# Designing an antibody against a glutaredoxin-like domain

A glutamine juts from a strand of this target, a glutaredoxin-like domain from Pseudomonadota, offering an amide that can both donate and accept hydrogen bonds. Hydrophobic and acidic residues lie nearby. Our binder is an antibody Fv, with chains VH and VL. All structures and binding effects here are computed predictions, not measurements.

The target sequence: MMKVDPAIDLVVYGREACHLCEQMVQALKQHQSRLSFDFQVIDIDTDSQLVSRYNDKVPVLMSLSGQKEICRYYLDTSALDDYLASFR

The starting design: VH: QVQLQESGPGLVKPSETLSLTCTVSGGSISKRKFLWGWIRQPPGKGLEWIGSIDYSGSTNYNPSLKSRVTISVDTSKNQFSLKMNSMTAADTAVYYCARFINPDLRVTGSGGQYMVHYWGQGTLVTVSS VL: QSALTQPPSVSGAPGQRVAISCTGSSANIGAGNYVHWYQQLPRTAPKLLIYGNVFRKSGVPDRFSGSQSGTSASLVITGLQPEDEADYFCQSWDNSLSGVVFGTGTKVTVL

Predicted starting complex, target first:
């Protein structure tokens, strides 16, 4: 994958009323002030297989193109920066 | 598993009012997360959004239909309904009830990101004298 | 404008690639609103296929993919199968209508 784009490649899987989900999203927004990227925040309750897979184990930051988890529960900025660097 | 089932007459005379009900099973109509609404499809044609209603009774309607459409909710029966006045032959269509959900937890503040999560089976309504 | 524009039909042989465009405006797709895709088999209700521009609904084969750029979106089917013959609709939210807008629909024919 040569670039992150314009289809948003980073996704946070989360749930309503999830304190850790809110914290991860705020950390991502804060990190956007330093590096250019976009992300989506998808409610796992929209899809029964997402619920089955993640349930209480949210949030999870995923790369869609790599089909891999970058981190879960708390933002790992080193893992995120490594991911973003792989497209430069 | 949430299921939606339309009920109502399959034949309506011109100028009369269509009245359809959607019965929701396997889930509650009262949750803030969802919109409930109606979509129609004339035979061999595309999909047209009619309107939606939320848990609080707040509605949005397709502007082209707004003057003759009313959507309402009955939480005690776990149902919502469509009334459409002044039916004409152009209103002949399959009518679907639907549940809409926003899959994005982070709304940007303008507009919804709603998708149709569940569709009813659809009911054909023919307008004929 | 009350509809997203799609080609009326596309066709391909089994195993081939077809693409379906969905063109909107600054009031919907161009405003950054998601595009969702539905498959409608003959005489059945539509079903969700792709949501949030790119996410496959559980159970949808990975030969279906979605993308979005500017005021347009695309659904791509690779490795086309006979069972993919159906009508496909895109859908977004229109800020000027404060409501849902569907695409005009595309019939996919498998040759």
């Amino acid at each position: 994958m040569m670039k992150v784009d314009p289809a948003i490649d980073l996704v946070v899987y989360g749930r309503e009323a999830c304190h850790l989900c809110e914290q991860m999203v705020q950390a991502l927004k804060q990190h956007q002030s330093r590096l250019s990227f976009d992300f989506q925040v998808i409610d796992i309750d929209t899809d029964s297989q997402l619920v089955s897979r993640y349930n209480d184990k949210v949030p999870v930051l995923m790369s869609l193109s790599g089909q891999k988890e970058i981190c879960r529960y708390y933002l790992d900025t080193s893992a995120l920066d490594d991911y973003l660097a792989s497209f430069r | 598993q949430v299921q939606l089932q339309e009920s109502g007459p399959g034949l309506v005379k011109p100028s009369e009012t269509l009245s359809l009900t959607c019965t929701v099973s396997g889930g509650s109509i009262s949750k803030r997360k969802f919109l409930w609404g109606w979509i129609r499809q004339p035979p061999g044609k595309g999909l047209e959004w009619i309107g939606s209603i939320d848990y609080s009774g707040s509605t949005n309607y397709n502007p082209s239909l707004k003057s003759r459409v009313t959507i309402s909710v009955d939480t005690s029966k776990n149902q919502f309904s469509l009334k459409m006045n002044s039916m004409t032959a152009a209103d002949t269509a399959v009518y679907y009830c639907a549940r809409f959900i926003n899959p994005d937890l982070r709304v940007t503040g303008s507009g919804g990101q709603y998708m149709v999560h569940y569709w009813g089976q659809g009911t054909l309504v023919t307008v004929s004298s | 404008q009350s509809a997203l524009t799609q080609p009326p039909s596309v066709s391909g042989a089994p195993g081939q690639r077809v693409a379906i465009s969905c063109t909107g405006s600054s009031a919907n797709i161009g405003a950054g609103n998601y595009v969702h895709w539905y498959q409608q088999l003959p005489r059945t209700a539509p079903k969700l296929l792709i949501y949030g521009n790119v996410f496959r609904k559980s159970g949808v084969p990975d030969r279906f993919s979605g993308s979005q750029s500017g005021t347009s979106a695309s659904l791509v089917i690779t490795g086309l199968q006979p069972e993919d013959e159906a009508d496909y609709f895109c859908q977004s939210w229109d800020n000027s209508l404060s409501g849902v807008v569907f695409g005009t629909g595309t019939k996919v024919t498998v040759l």

Numbering runs sequentially along each chain, and antibody residues carry a VH or VL label. Initially, CDR-H3 lies along the target's Val41 to Asp43, while CDR-L1 and CDR-L2 meet that glutamine, Gln40. Each design is built from, and compared with, the best design so far.

## Valine in place of VH Pro103, glutamine for VH Asp104, glycine for VH Ser110, alanine for VL Lys57

Should we expect these replacements to boost binding? No, expect a steep decline.

VH Pro103 makes a backbone hydrogen bond with the target's Asp43 and rests against Thr46, while the other three contribute little contact. The variant has no reliable pose. Losing proline's rigidity may loosen CDR-H3, though that replacement is not tested alone.

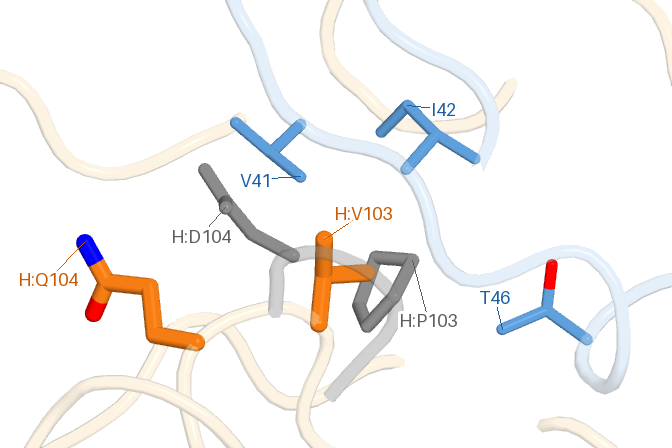
VH Val103 and Gln104 (new side chains orange, old gray) are overlaid on the earlier pose beside the target's Val41, Ile42 and Thr46 (blue). Here and below, any dashes link polar atoms that lie close in one sampled model; a bond that most other predictions lack is treated as absent in the text.

## Serine in place of VL Gly52, isoleucine for VL Phe55

Say we engineer these into CDR-L2. Gain, loss, or no real change? A predicted loss.

VL Gly52 bonds to the target's Gln40 through its backbone, and VL Phe55 covers Val11, Gln40, Ile42 and Leu64. Isoleucine may cover less of this largely hydrophobic patch, but the new arrangement is too uncertain to tell.

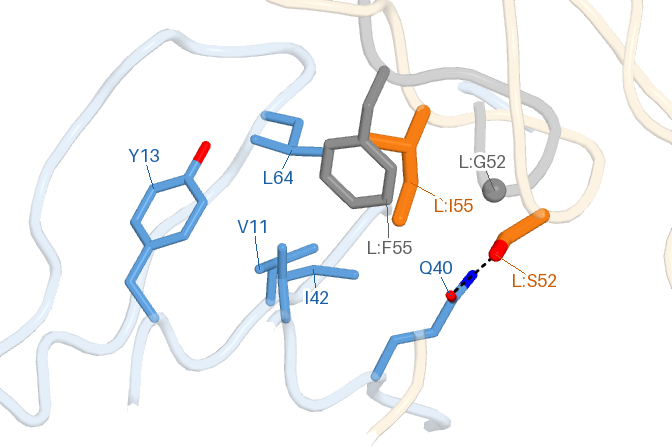
VL Ser52 and Ile55 appear near the target's Val11, Gln40, Ile42 and Leu64.

## Leucine in place of VH Asp104, alanine for VH His117, proline for VL Lys57

How does this trio change binding? It is predicted to erode it.

VH His117 touches the target's Thr46 and hydrogen-bonds to its backbone, which alanine's side chain cannot do. The other two only graze Val41 and Asp47. Without a dependable pose, the cause stays open.

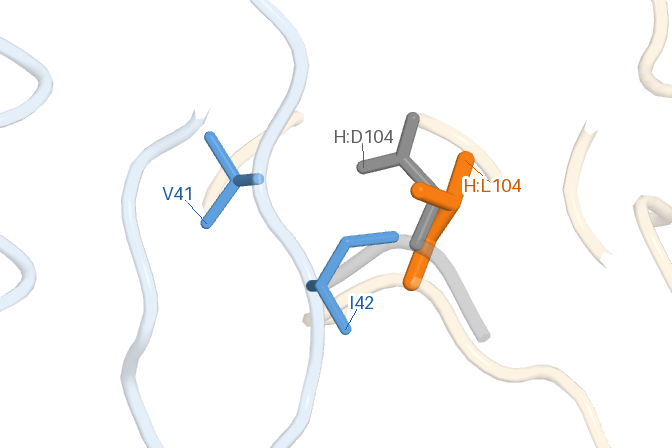
VH Leu104 is shown with the target's Val41 and Ile42.

## Phenylalanine in place of VH Leu105, arginine for VL Tyr34, tyrosine for VL Ser58

Is a boost likely here? No, expect a sharp decline.

VH Leu105 nestles among the target's Gly14 to Glu16 and Val41 to Asp43. VL Tyr34 hydrogen-bonds to Gln40, and VL Ser58 to Asp47. Disturbing all three footholds may explain why the model cannot settle the complex.

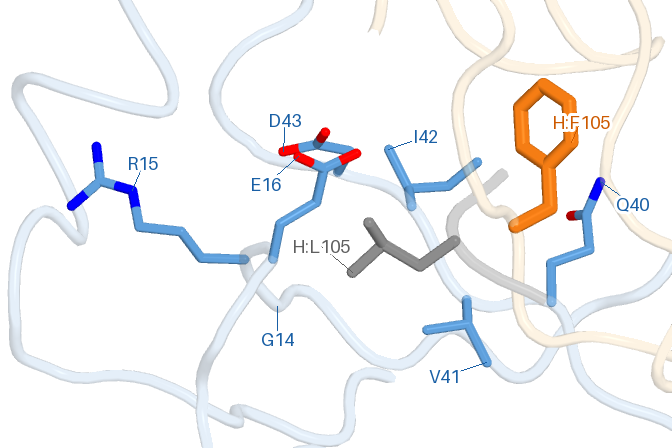
VH Phe105 is overlaid on the earlier pose among the target's Gly14 to Glu16 and Gln40 to Asp43.

## Glutamine in place of VH Asp104, isoleucine for VL Phe55, serine for VL Asn95

Suppose we make these three. Gain, loss, or neither? A large predicted gain, giving a new best design so far.

Where aspartate only brushed the target's Val41, VH Gln104 hydrogen-bonds to Gln40. A neutral amide plausibly suits this acidic surface better. VL Ile55 keeps only Ile42 from the ring's contacts, and VL Ser95, in CDR-L3, makes no lasting contact.

CDR-H3 also shifts, gaining contacts with the target's Glu16 and Glu22 while losing some packing on Thr46 and Val41. Both VH Gln104 and VL Ile55 appeared in weaker designs, so their company evidently matters.

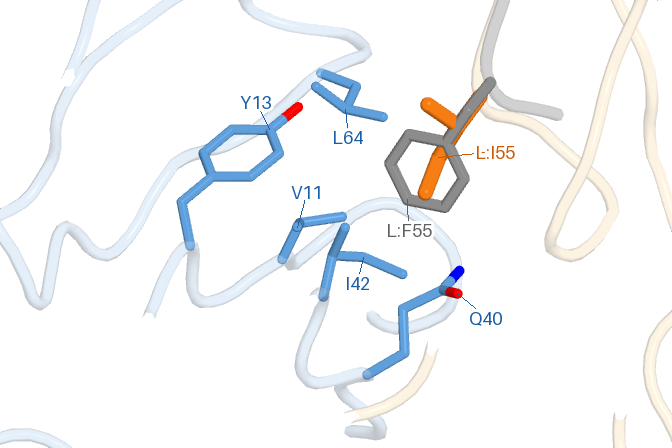
VL Ile55 is drawn with the target's Val11, Gln40, Ile42 and Leu64.

## Serine in place of VL Gly52, glycine for VL Ser58

What does this pair do to binding? It is predicted to boost it, and both replacements stay.

VL Ser52 keeps the backbone bond to the target's Gln40 and adds a second through its hydroxyl. VL Gly58 gives up hydrogen bonds to Asp47 and Gln49, while VL Tyr51 settles against Asp47. The extra bond may outweigh those losses, although serine with VL Ile55 fared worse in the starting background.

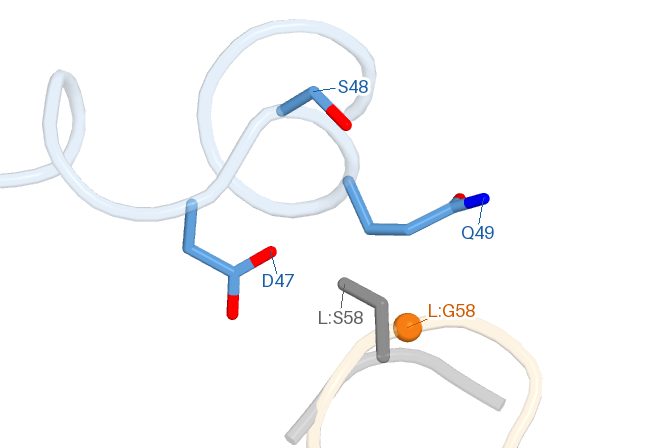
VL Gly58 sits beside the target's Asp47, Ser48 and Gln49.

## Tyrosine in place of VH Lys33, glutamine for VH Thr108, tyrosine for VL Ser52, asparagine for VL Gly58

Should we expect tighter binding? No, a large decline is predicted.

VL Ser52 bonds twice to the target's Gln40, and VH Thr108 leans on Val41. The other two hardly engage, VH Lys33 having already lost its initial salt bridge to Asp43. No clear pose emerges, perhaps because tyrosine crowds Gln40.

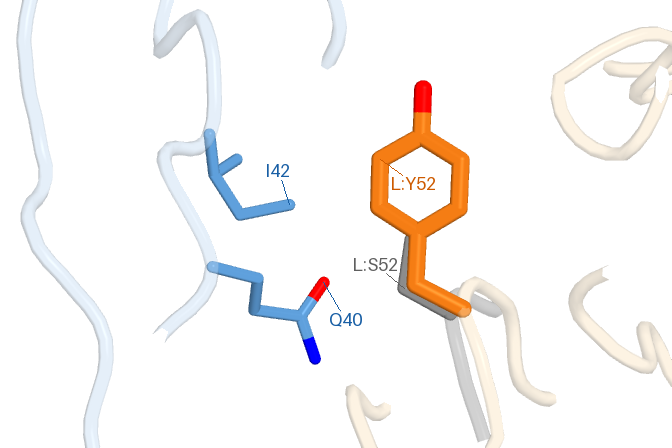
VL Tyr52 is overlaid on the earlier pose near the target's Gln40 and Ile42.

## Glycine in place of VH Val107, asparagine for VL Ser52

Say we introduce these two. Gain, loss, or no change? The model predicts a loss.

VL Asn52 preserves both bonds to the target's Gln40, but VH Gly107 abandons Val25 and only skims Lys29. Although VL Gly59 gains a backbone bond to Gln49, VH Gln104 loses its bond to Gln40, VH Arg106 its bond to Glu16, and VH Leu105 its contact with Gly14. Glycine may make CDR-H3 too flexible.

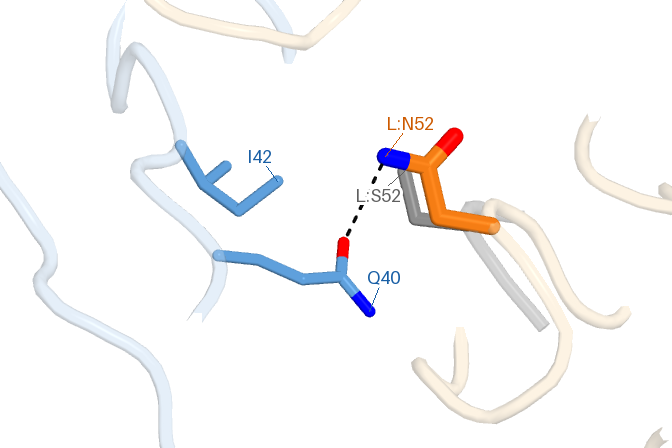
VL Asn52 appears with the target's Gln40 and Ile42.

## Phenylalanine in place of VH Leu105, lysine for VH Arg106, arginine for VL Ser52, histidine for VL Val54

How does binding respond? It is predicted to erode badly.

The outgoing residues hold the target's Val41, Glu16, Gln40 and Asp9, respectively. Three of their successors are bulkier, so crowding is plausible, but the variant cannot be placed with confidence.

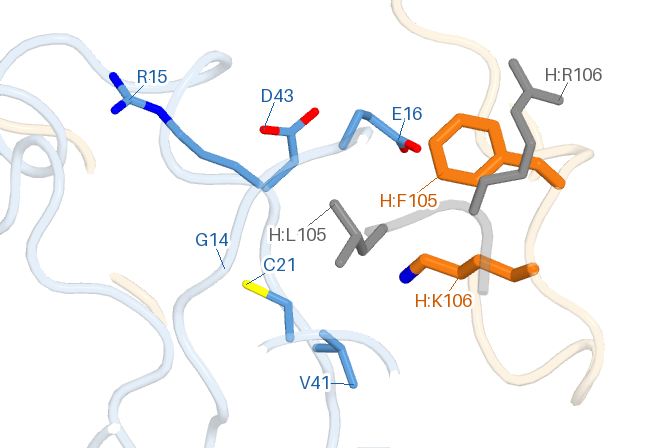
VH Phe105 and Lys106 are overlaid on the earlier pose near the target's Arg15, Glu16, Val41 and Asp43.

## Arginine in place of VH Lys33, tyrosine for VH Thr108, histidine for VL Ser52, lysine for VL Gly58

Will this set boost binding? No, expect a steep drop.

Rings replace the small side chains touching the target's Val41 and Gln40, and may not fit. The pose becomes uncertain, and the added positive charge does not rescue it, despite the target's nearby acids.

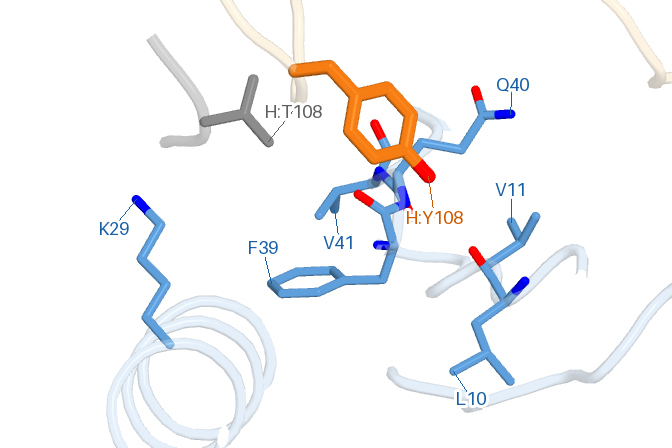
VH Tyr108 is overlaid on the earlier pose near the target's Lys29, Phe39, Gln40 and Val41.

## Threonine in place of VH Val107, serine for VH Gly111, aspartate for VH His117, serine for VL Gly58

Suppose we build in these four. Gain, loss, or neither? A predicted gain, and all four carry forward.

VH Thr107 leaves the target's Val25 and grazes Glu16, while neighbouring VH Arg106 gains a salt bridge to Glu16. The restored VL Ser58 rests against Gln49. VH Ser111 stays clear of the target, VH Asp117 forfeits histidine's bond to Thr46, and VH Leu105 slips off Gly14.

The salt bridge may explain the gain, though no single replacement can be credited. Unlike glycine, threonine keeps valine's branched shape, which may steady the loop.

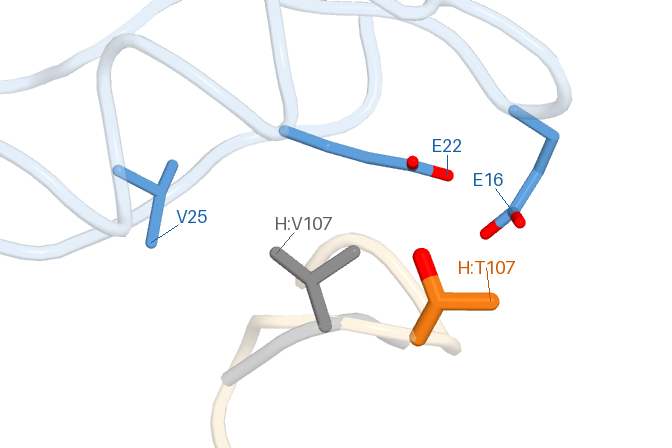
VH Thr107 is shown with the target's Glu16, Glu22 and Val25.

## Phenylalanine in place of VH Leu105, lysine for VL Tyr34

How do these two affect binding? They are predicted to weaken it greatly.

VH Leu105 fits among the target's Arg15, Glu16, Val41 and Asp43, and VL Tyr34 lies against Gln40. No trustworthy pose remains. A rigid ring may not fit leucine's niche, or lysine may be a poor substitute for tyrosine's flat face.

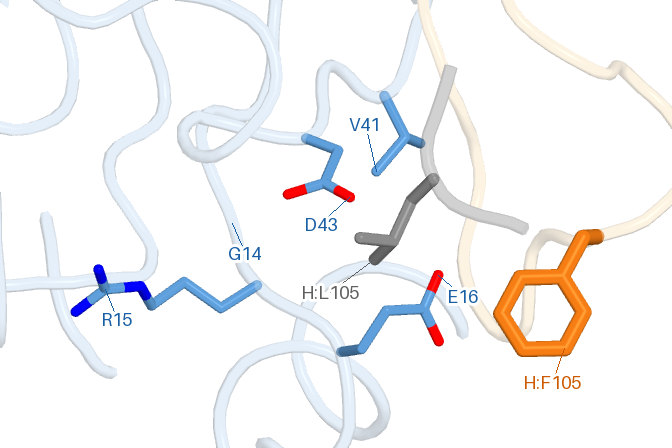
VH Phe105 is overlaid on the earlier pose among the target's Arg15, Glu16, Val41 and Asp43.

## Phenylalanine in place of VH Leu105, leucine for VH Gly109, histidine for VL Tyr34, threonine for VL Ser52

Should we expect a boost from these? No, expect a large decline.

Histidine keeps a ring and threonine a hydroxyl at the positions facing the target's Gln40, yet the pose is unresolved. Phenylalanine is again a suspect, as is added bulk where VH Gly109 skims Val41.

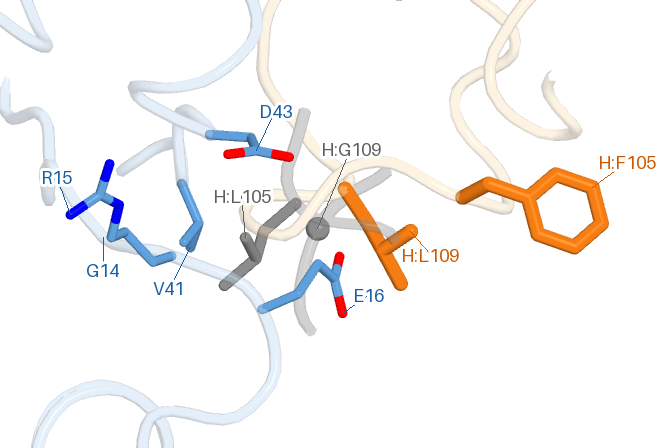
VH Phe105 and Leu109 are overlaid on the earlier pose near the target's Glu16, Val41 and Asp43.

## Leucine in place of VH Ile101, threonine for VH Leu105, valine for VL Tyr34, serine for VL Tyr51

Say we try this combination. Gain, loss, or no change? A heavy predicted loss.

VH Ile101 touches the target's Thr46, and framework residue VL Tyr51 both contacts and hydrogen-bonds to Asp47. Shrinking the two tyrosines and VH Leu105 probably leaves gaps there and at Gln40 and Val41, though no firm pose confirms this.

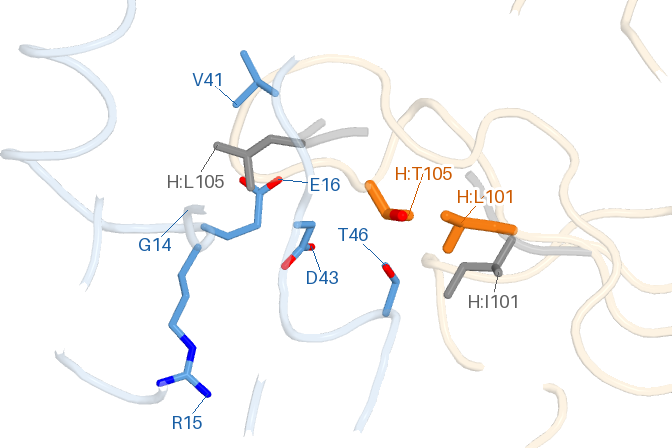
VH Thr105 and Leu101 are overlaid on the earlier pose near the target's Val41, Asp43 and Thr46.

## Tyrosine in place of VH Asn102, methionine for VH Pro103, asparagine for VL Tyr34, tryptophan for VL Ser58

What happens to binding now? It is predicted to fall sharply.

The proline bonded to the target's Asp43 and the ring against Gln40 both go, while large aromatics arrive near Thr46 and Gln49. Any of these could account for the poorly defined complex.

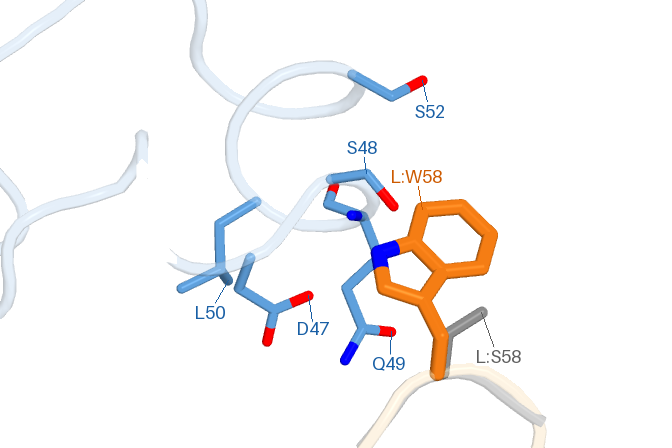
VL Trp58 is overlaid on the earlier pose near the target's Asp47, Gln49 and Leu50.

## What this target wants from a binder

The best design overall carries VH Gln104, Thr107, Ser111 and Asp117 with VL Ser52, Ile55 and Ser95. Its interface is confidently modelled, and it is predicted to bind far better than the starting design.

Its sequence: VH: QVQLQESGPGLVKPSETLSLTCTVSGGSISKRKFLWGWIRQPPGKGLEWIGSIDYSGSTNYNPSLKSRVTISVDTSKNQFSLKMNSMTAADTAVYYCARFINPQLRTTGSSGQYMVDYWGQGTLVTVSS VL: QSALTQPPSVSGAPGQRVAISCTGSSANIGAGNYVHWYQQLPRTAPKLLIYSNVIRKSGVPDRFSGSQSGTSASLVITGLQPEDEADYFCQSWDSSLSGVVFGTGTKVTVL

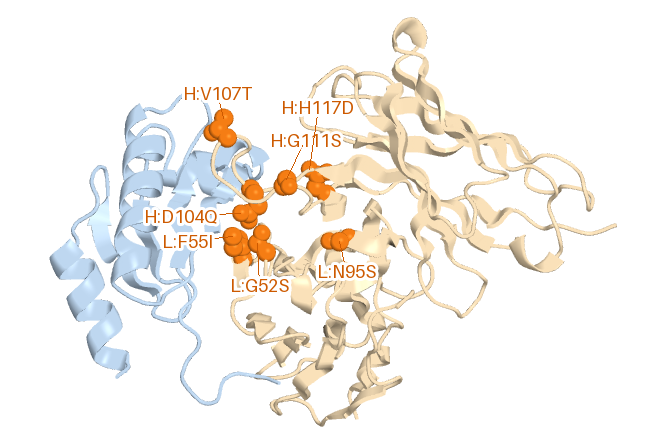
The final complex shows the target in pale blue, the binder in pale orange, and side chains changed from the start as orange spheres.

The predictions favor surrounding the target's Gln40 with neutral partners: an amide at VH 104, a small hydroxyl at VL 52 and a tyrosine ring at VL 34. In CDR-H3, they favor VH Pro103 and Leu105, whose backbones pair with the target's Asp43 and Val41, and VH Arg106 for a salt bridge to Glu16.

Around this core, modest side chains suit the target: VL Val54 and Ile55 on Leu64 and its neighbours, VH Ile101 on Thr46, VH Thr108 on Val25 and VL Ser58 on Gln49. VL Tyr51 supplies a hydroxyl for Asp47.

The predictions argue against replacing VH Pro103, VH Leu105 or VL Tyr34, against bulky residues at VL 52, VL 58 or VH 108, and against glycine at VH 107. Every replacement came with others, so these warnings apply most firmly to the combinations tried.